# A nanobody against MerR from Enterococcus faecalis

The binder covered a largely hydrophobic surface of the Enterococcus faecalis protein MerR, formed by helical side chains and a neighboring loop, with the target's polar N-terminal stretch at one edge. All structures here were models, and the effects on binding were computed estimates that have not been tested by experiment.

Target sequence: MTTRTNPYDPKNSNLIKIGSNLKRLRNKKKLSIETFSEKVSLSSKSISNYERGLNLISIESIIRIHESGLFEEYNLLDLFQILIIDVFDSSEK

Starting nanobody (VHH) sequence: EVQLVESGGGLVQAGGSLRLSCVASGITSPLQLLAWYRQPPGNERDWVATIFEGFTFYADSVKGRFTVSRDNAKNTLYLQMNSLEPEDTATYYCWDFVRNIWGQGTLVTVSS

Backbone model:
């Protein structure tokens, strides 16, 4: 009987959701992890770990993604919203 | 092992203010991403506010009325609630996103 609001869910599904959001942004630009990492000045390992939900993406990484110019359509707050905050708003069904 | 304990809930009249605290214990590494949720009676748990390092984010329903902040020296997360409305009545929970750990909750009742 696990509910949508179970506070003790052992899976860190929220880190996975953030990672999926990052992967979606990368795929929107049709870039491999290697090419994306190069353009945003982060290691391929860091990007892979973020996308797999193994690590919480750092603010510094989000700023680098913004300053890379890959997402001219988004300001920095839009990226925070898309990557992080949307997980909070959309998780309770 | 990290534990979160909320406090500061109570009965308050509409238009009033209340400050909630969430004290973290058992900390072995920095708390990076913390949030407040609330569960109105008989309803689902709703997101209220998030603090991510130095950045704060709010649900539309509380924007301009609620302020989340933290005191790293005390390992404490705060929620300042101003201009309270009966619709703010709920049990308020703090949450450590990375560890997926919830507090026990503190009840806020706003009377008209």
């Amino acid at each position: 009987m696990t509910t949508r609001t179970n506070p003790y869910d052992p899976k860190n599904s929220n880190l996975i959701k953030i990672g999926s959001n990052l992967k979606r942004l990368r795929n929107k630009k049709k870039l491999s992890i290697e090419t994306f990492s190069e353009k945003v000045s982060l290691s391929s390992k860091s990007i892979s770990n973020y996308e797999r939900g193994l690590n919480l993406i750092s603010i510094e990484s989000i700023i680098r993604i913004h300053e890379s110019g890959l997402f001219e359509e988004y300001n920095l707050l839009d990226l925070f919203q898309i990557l992080i905050i949307d997980v909070f708003d959309s998780s309770e069904k | 092992e990290v534990q979160l304990v909320e406090s500061g809930g109570g009965l308050v009249q509409a238009g009033g203010s209340l400050r909630l605290s969430c004290v973290a214990s058992g900390i072995t590494s920095p708390l990076q991403l913390l949030a407040w949720y609330r569960q109105p009676p008989g309803n689902e748990r709703d997101w209220v506010a998030t603090i991510f390092e130095g950045f704060t984010f709010y649900a539309d329903s509380v924007k301009g009325r609620f302020t989340v902040s933290r005191d790293n020296a005390k390992n404490t997360l705060y929620l300042q609630m101003n201009s309270l409305e009966p619709e703010d009545t709920a049990t308020y929970y703090c949450w450590d996103f990375v560890r997926n750990i919830w507090g026990q909750g503190t009840l806020v009742t706003v009377s008209s």

Residues were numbered sequentially along each chain, without an antibody numbering scheme. Initially, the nanobody's CDR2 lay over target I59, F80 and I85, while CDR1, CDR3 and framework residues surrounded target F88. Every substitution was made in the binder, and each mutant was compared with its parent, the best design up to that point.

## CDR2 and the surface around target I59

The first mutant was E53->K + N100->F. In the parent, E53 of CDR2 lay against target I59, and N100 of CDR3 had no lasting partner. Binding was predicted to be weaker. The mutant could not be placed reliably on the target, so the charge reversal and the added ring could not be judged separately.

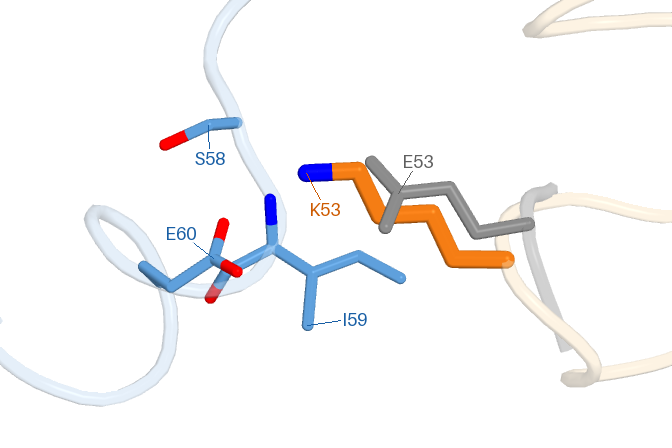
E53->K overlaid on the parent's pose near target S58, I59 and E60, with the old side chain gray, the new one orange and target residues blue. In every panel, a dashed line is a polar contact in that particular model; the text goes by what most predictions agree on, which may be fewer bonds.

F52->I + F55->Y altered two CDR2 rings: F52 touched target L56, I59 and I84, and F55 touched target I59 and F80. The pair was predicted to destabilize the complex, and no dependable pose emerged. Isoleucine may have lacked the ring's broad face, or the tyrosine hydroxyl may have suited its nonpolar surroundings poorly.

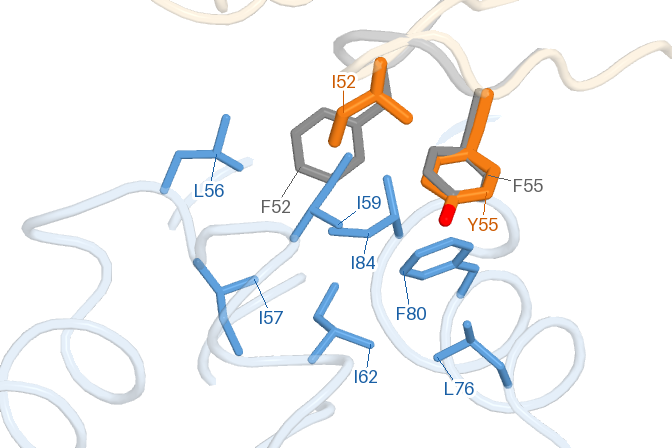
F52->I + F55->Y overlaid on the parent's pose near target L56, I59, F80 and I84.

E53->L + N100->Q replaced the glutamate beside target I59 and lengthened the unengaged asparagine. This mutant was predicted to bind more weakly, with its position uncertain. Leucine would seem a natural neighbor for isoleucine, and the contacts offered no explanation.

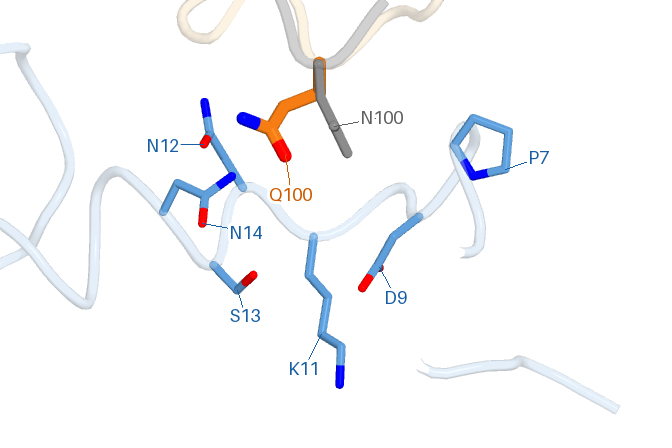
N100->Q overlaid on the parent's pose near target D9, K11 and N12.

E53->M + F57->L changed the same contact with target I59, along with a CDR2 ring resting on target F80 and I85. Weaker binding was predicted, without a trustworthy arrangement of the chains. Leucine is hydrophobic but smaller than phenylalanine, so it may have covered that helical surface less well.

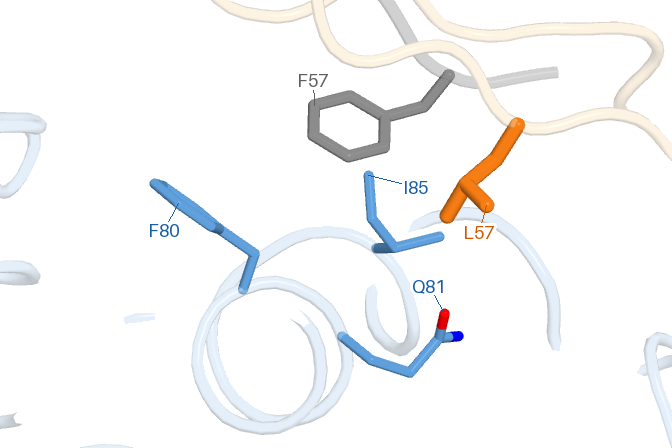
F57->L beside target F80, Q81 and I85.

## The loops around target L56 and F88

In L33->W + N100->Y, the CDR1 leucine had nestled among target L56, I84 and F88, whereas N100 had been free. The prediction was a less stable complex, and the binding geometry was unresolved. Tryptophan may have been too bulky for the leucine's space, although the tyrosine could also have contributed.

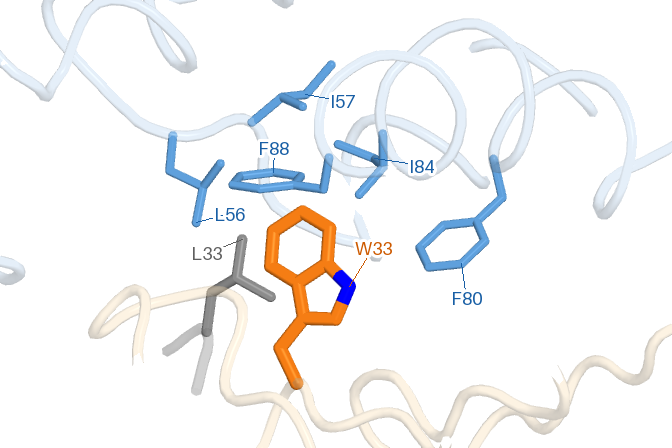
L33->W among target L56, F80, I84 and F88.

F52->Y + F57->L added a hydroxyl to the ring on target L56, I59 and I84 and removed the ring on target F80 and I85. The mutant was predicted to bind more weakly and had no reliable pose. F57->L had now appeared with two different partners, which made it a suspect without isolating it.

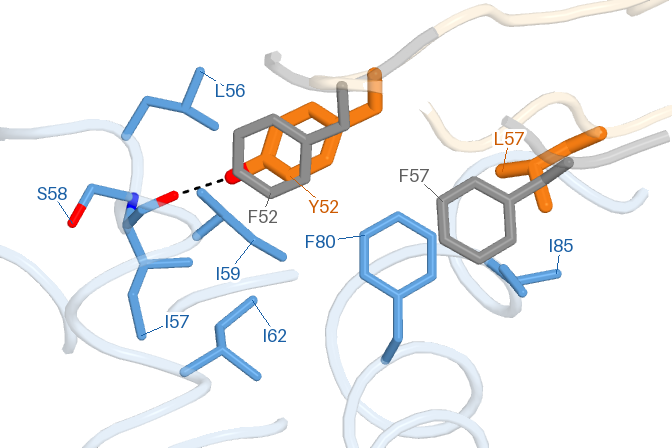
F52->Y + F57->L near target L56, I59, F80 and I85.

A35->T + N100->S enlarged a CDR1 alanine that touched target F88 and shortened the free asparagine. Predicted binding was about unchanged. The pose shifted, leaving T35 only grazing F88, while S100 hydrogen-bonded to target D9 and met K11. Binder F55 and F57 reached target L77, and binder F97 reached target L56. However, binder Q32, Y37 and W95 lost target L56, F88 and N14, respectively. Gains and losses apparently balanced, and the parent was retained.

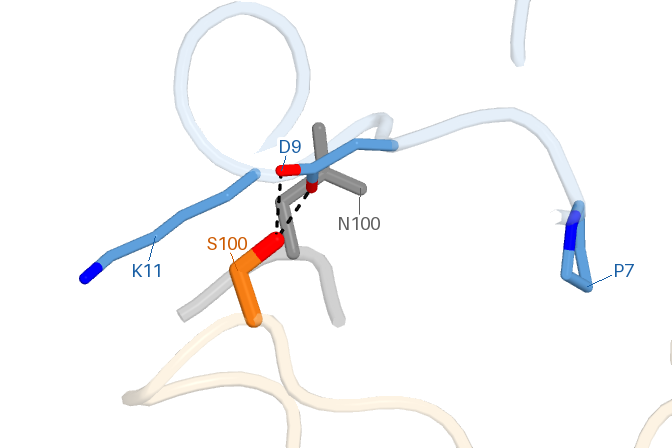
N100->S near target P7, D9 and K11.

Q32->Y + F52->P replaced two neighbors of target L56, of which F52 also touched target I59 and I84. These substitutions were predicted to destabilize the complex. No convincing pose was found, perhaps because proline both removed the aromatic surface and constrained the CDR2 backbone.

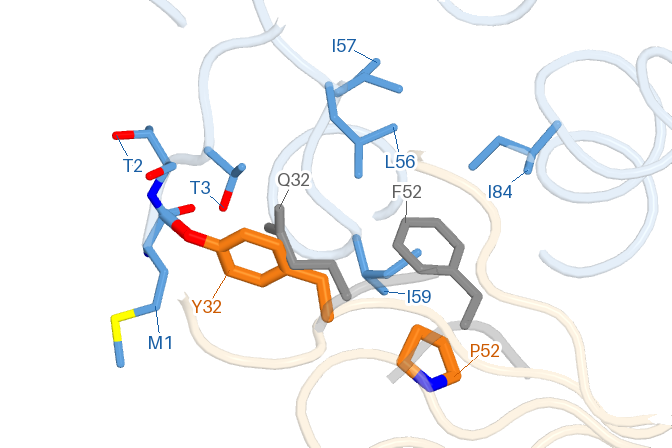
Q32->Y + F52->P near target M1, L56, I59 and I84.

F52->G + E53->D removed the ring on target L56, I59 and I84 and shortened the adjacent acid on I59. Binding was predicted to weaken, and the nanobody's placement was unclear. With no side chain at 52, the hydrophobic patch was probably left uncovered.

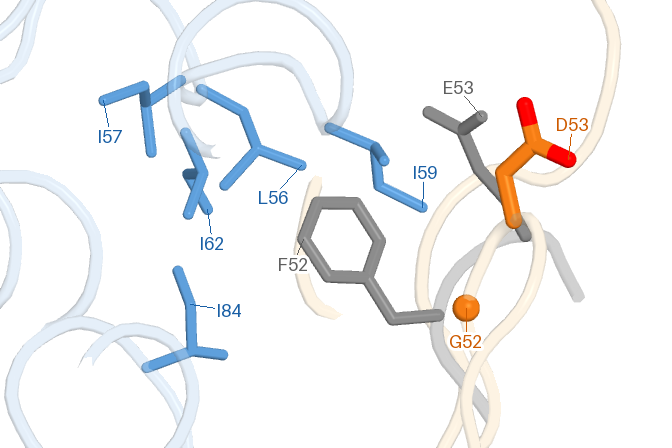
F52->G + E53->D overlaid on the parent's pose near target L56, I59 and I84.

F97->W + N100->S lay entirely in CDR3, where F97 contacted target N14, I18, V87 and F88 and N100 had no regular contact. The mutant was predicted to bind more weakly, with no well-defined pose. Since S100 had been tolerated alongside T35, crowding by the larger ring was the likelier cause.

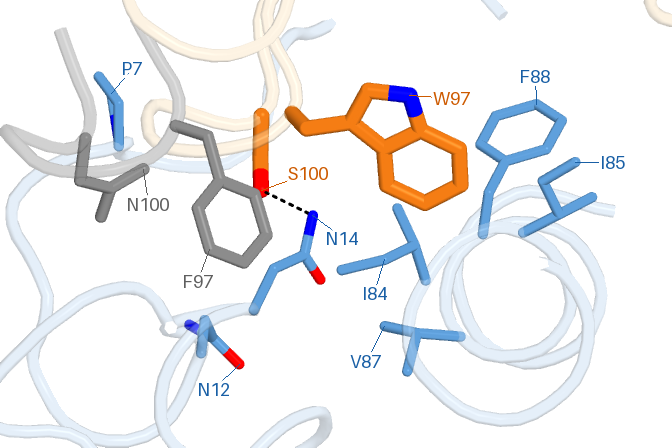
F97->W + N100->S near target N12, N14, V87 and F88.

## The hydrophobic patch from target L56 to I85

E53->Y + F57->L put a ring in place of the glutamate on target I59 and took one away from target F80 and I85. A less stable complex was predicted, and its geometry remained doubtful. Every mutant carrying L57 had fared worse, consistent with a need for phenylalanine there.

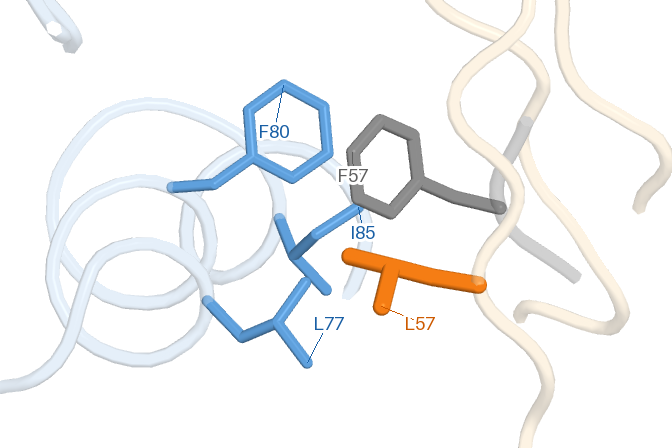
F57->L near target L77, F80 and I85.

F55->G + F57->Y changed both rings flanking target F80, which also touched target I59 and I85, respectively. Predicted affinity fell, and the mutant could not be positioned with confidence. Losing the F55 side chain plausibly cost hydrophobic packing, leaving the effect of Y57 unknown.

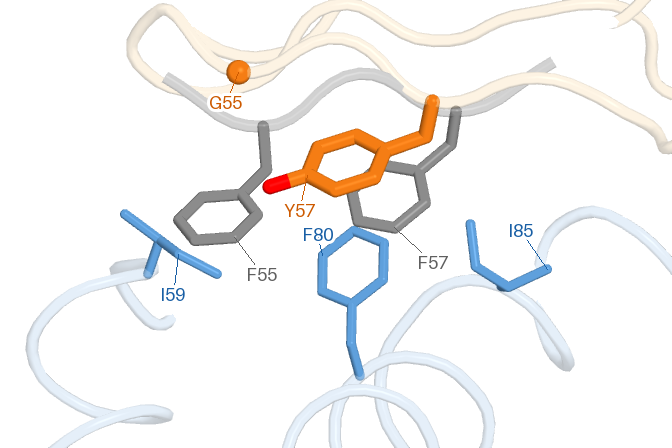
F55->G + F57->Y near target I59, F80 and I85.

T50->V + G54->S involved a threonine against target I85 and F88 and a glycine with no persistent contact. This mutant was predicted to bind more tightly and became the parent. V50 kept both contacts, and S54 brushed target I59. Elsewhere, binder W47 gained a hydrogen bond to target D89, and binder F52 reached target F80. Valine resembles threonine with a methyl in place of the hydroxyl, which probably suited these nonpolar neighbors, though the serine may have shared the credit.

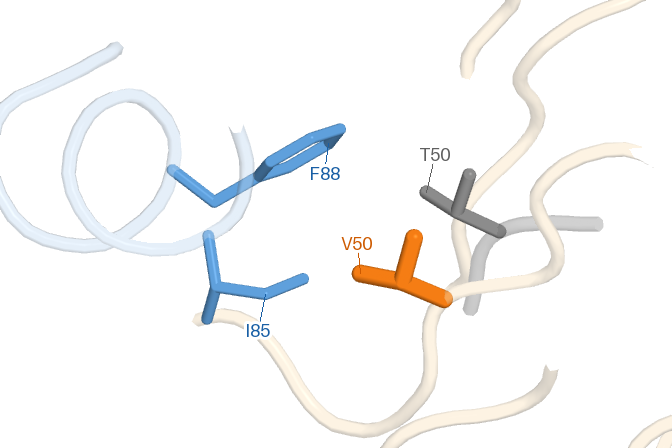
T50->V against target I85 and F88.

On this background, L33->R + F52->P replaced the leucine on target L56, I84 and F88 and the ring on target L56, I59, F80 and I84. The pair was predicted to destabilize the complex severely, and no credible pose remained. Placing a charge among hydrophobic residues while removing a central ring probably disrupted the core of the interface.

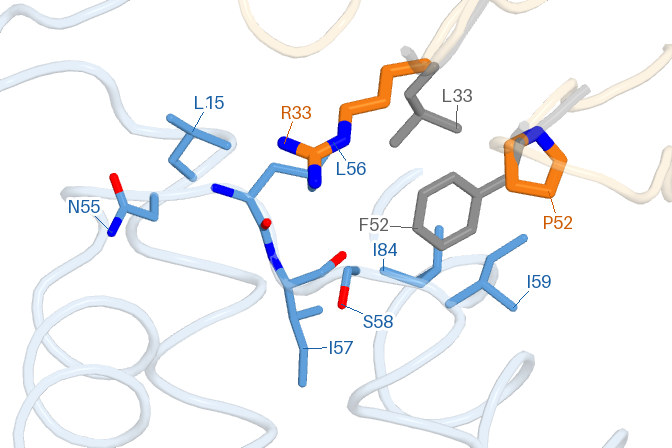
L33->R + F52->P overlaid on the parent's pose near target L56, I59 and I84.

L33->I + S54->F exchanged the leucine on target L56, I84 and F88 for its isomer and enlarged the serine that skimmed target I59. Binding was predicted to be weaker. I33 kept L56 and F88 but lost I84, F54 made only marginal contact with I59, and binder V98 lost its contact with target L56. Branching nearer the backbone apparently fitted less well, and the added ring offered little in return.

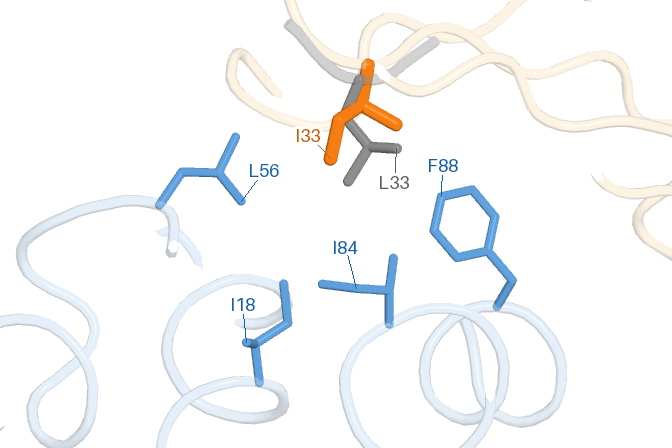
L33->I among target I18, L56, I84 and F88.

Next came F52->Y + E53->G. In the parent, F52 lay on target L56, I59, F80 and I84, while E53 touched I59 and hydrogen-bonded to its backbone. The mutant was predicted to bind much more tightly and was carried forward. Y52 preserved the ring's contacts and added a hydrogen bond to the backbone of target I57, whereas G53 scarcely met I59. Binder F55 reached target L76 and L77, and binder F57 also reached L77. Binder Q32 left target L56, and binder W47 lost its packing against target D89 but kept the hydrogen bond.

The tyrosine hydroxyl thus had a polar partner within a hydrophobic patch, and glycine may have let the loop settle more closely. Because Y52 had fared worse alongside L57, its benefit probably depended on context, and neither substitution could be credited alone.

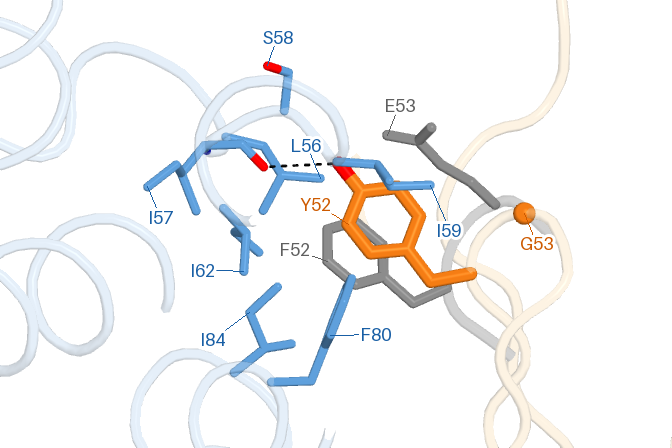
F52->Y + E53->G near target L56, I57, I59, F80 and I84.

## CDR3 and the target's N-terminal edge

A35->S + V98->L changed the alanine against target F88 and the CDR3 valine against target Y8 and L56. Far weaker binding was predicted, with no dependable pose. Leucine may have crowded the valine's site. The earlier tolerance of T35 made a hydroxyl at 35 a less obvious culprit.

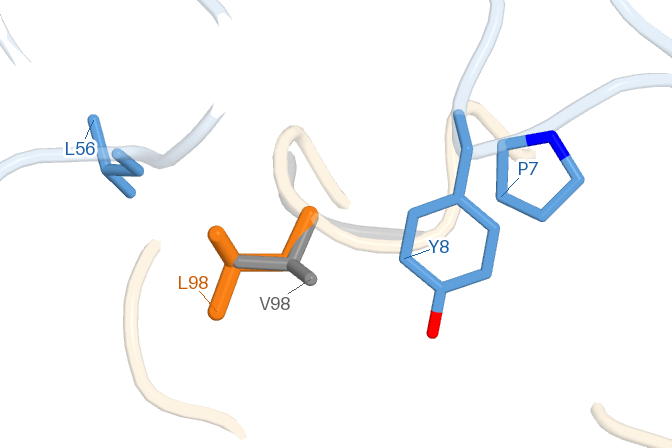
V98->L near target P7, Y8 and L56.

V98->L + N100->L again replaced the valine on target Y8 and L56, together with an asparagine that now lightly touched target R4, T5 and N6. The complex was predicted to be strongly destabilized, and its arrangement was uncertain. The recurrence of L98 pointed toward a poor fit there, although L100 also brought a nonpolar group to a polar edge.

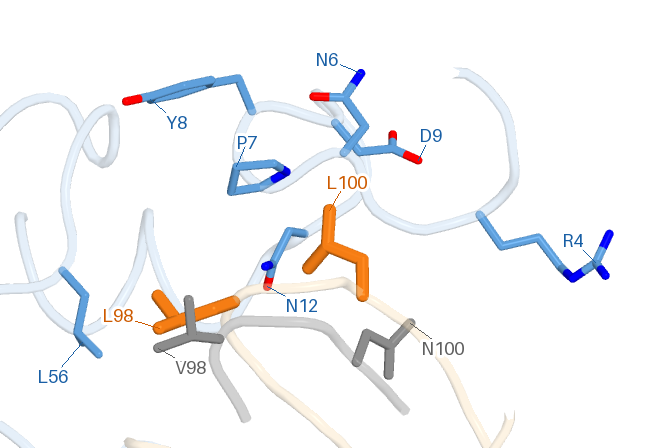
V98->L + N100->L near target R4, N6, Y8 and L56.

F55->K + N100->T replaced the ring spanning target I59, L76, L77 and F80 and the asparagine skirting target R4, T5 and N6. This mutant was predicted to bind much more weakly and could not be placed reliably. A flexible, charged lysine was probably a poor cover for that hydrophobic surface.

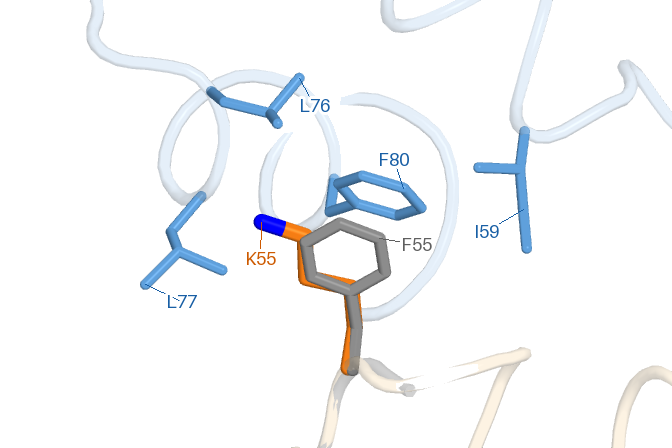
F55->K overlaid on the parent's pose near target I59, L76, L77 and F80.

## What the target surface favored

The best design carried T50->V + F52->Y + E53->G + G54->S, all in CDR2. It was predicted to bind much more tightly than the starting nanobody, with moderate confidence in the modeled interface.

Final nanobody sequence: EVQLVESGGGLVQAGGSLRLSCVASGITSPLQLLAWYRQPPGNERDWVAVIYGSFTFYADSVKGRFTVSRDNAKNTLYLQMNSLEPEDTATYYCWDFVRNIWGQGTLVTVSS

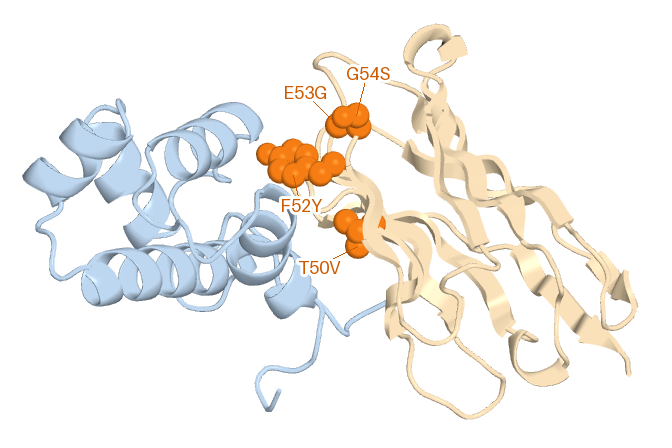
The final complex, with the target pale blue, the binder pale orange and side chains that differ from the start as orange spheres.

The predictions favored close hydrophobic coverage of target L56, I59, F80, I84, I85 and F88, extending to L76 and L77. In the binder's CDR2, this meant valine at 50, phenylalanines at 55 and 57, and a tyrosine at 52 able to reach the backbone of target I57, accompanied by the small G53 and S54. Target F88 was enclosed by binder L33, A35, Y37, W47, V50, W95 and F97, with W47 also hydrogen-bonding to target D89. Binder V98 bridged target Y8 and L56.

Because substitutions came in pairs, the cautions were inferences. The predictions disfavored removing the rings at binder positions 52, 55 or 57, placing positive charge at 33 or 55, reshaping L33, and enlarging F97 or V98. No replacement of binder N100 appeared in an improved mutant, so the favored design relied on a well-fitted hydrophobic core with a few well-placed hydrogen bonds.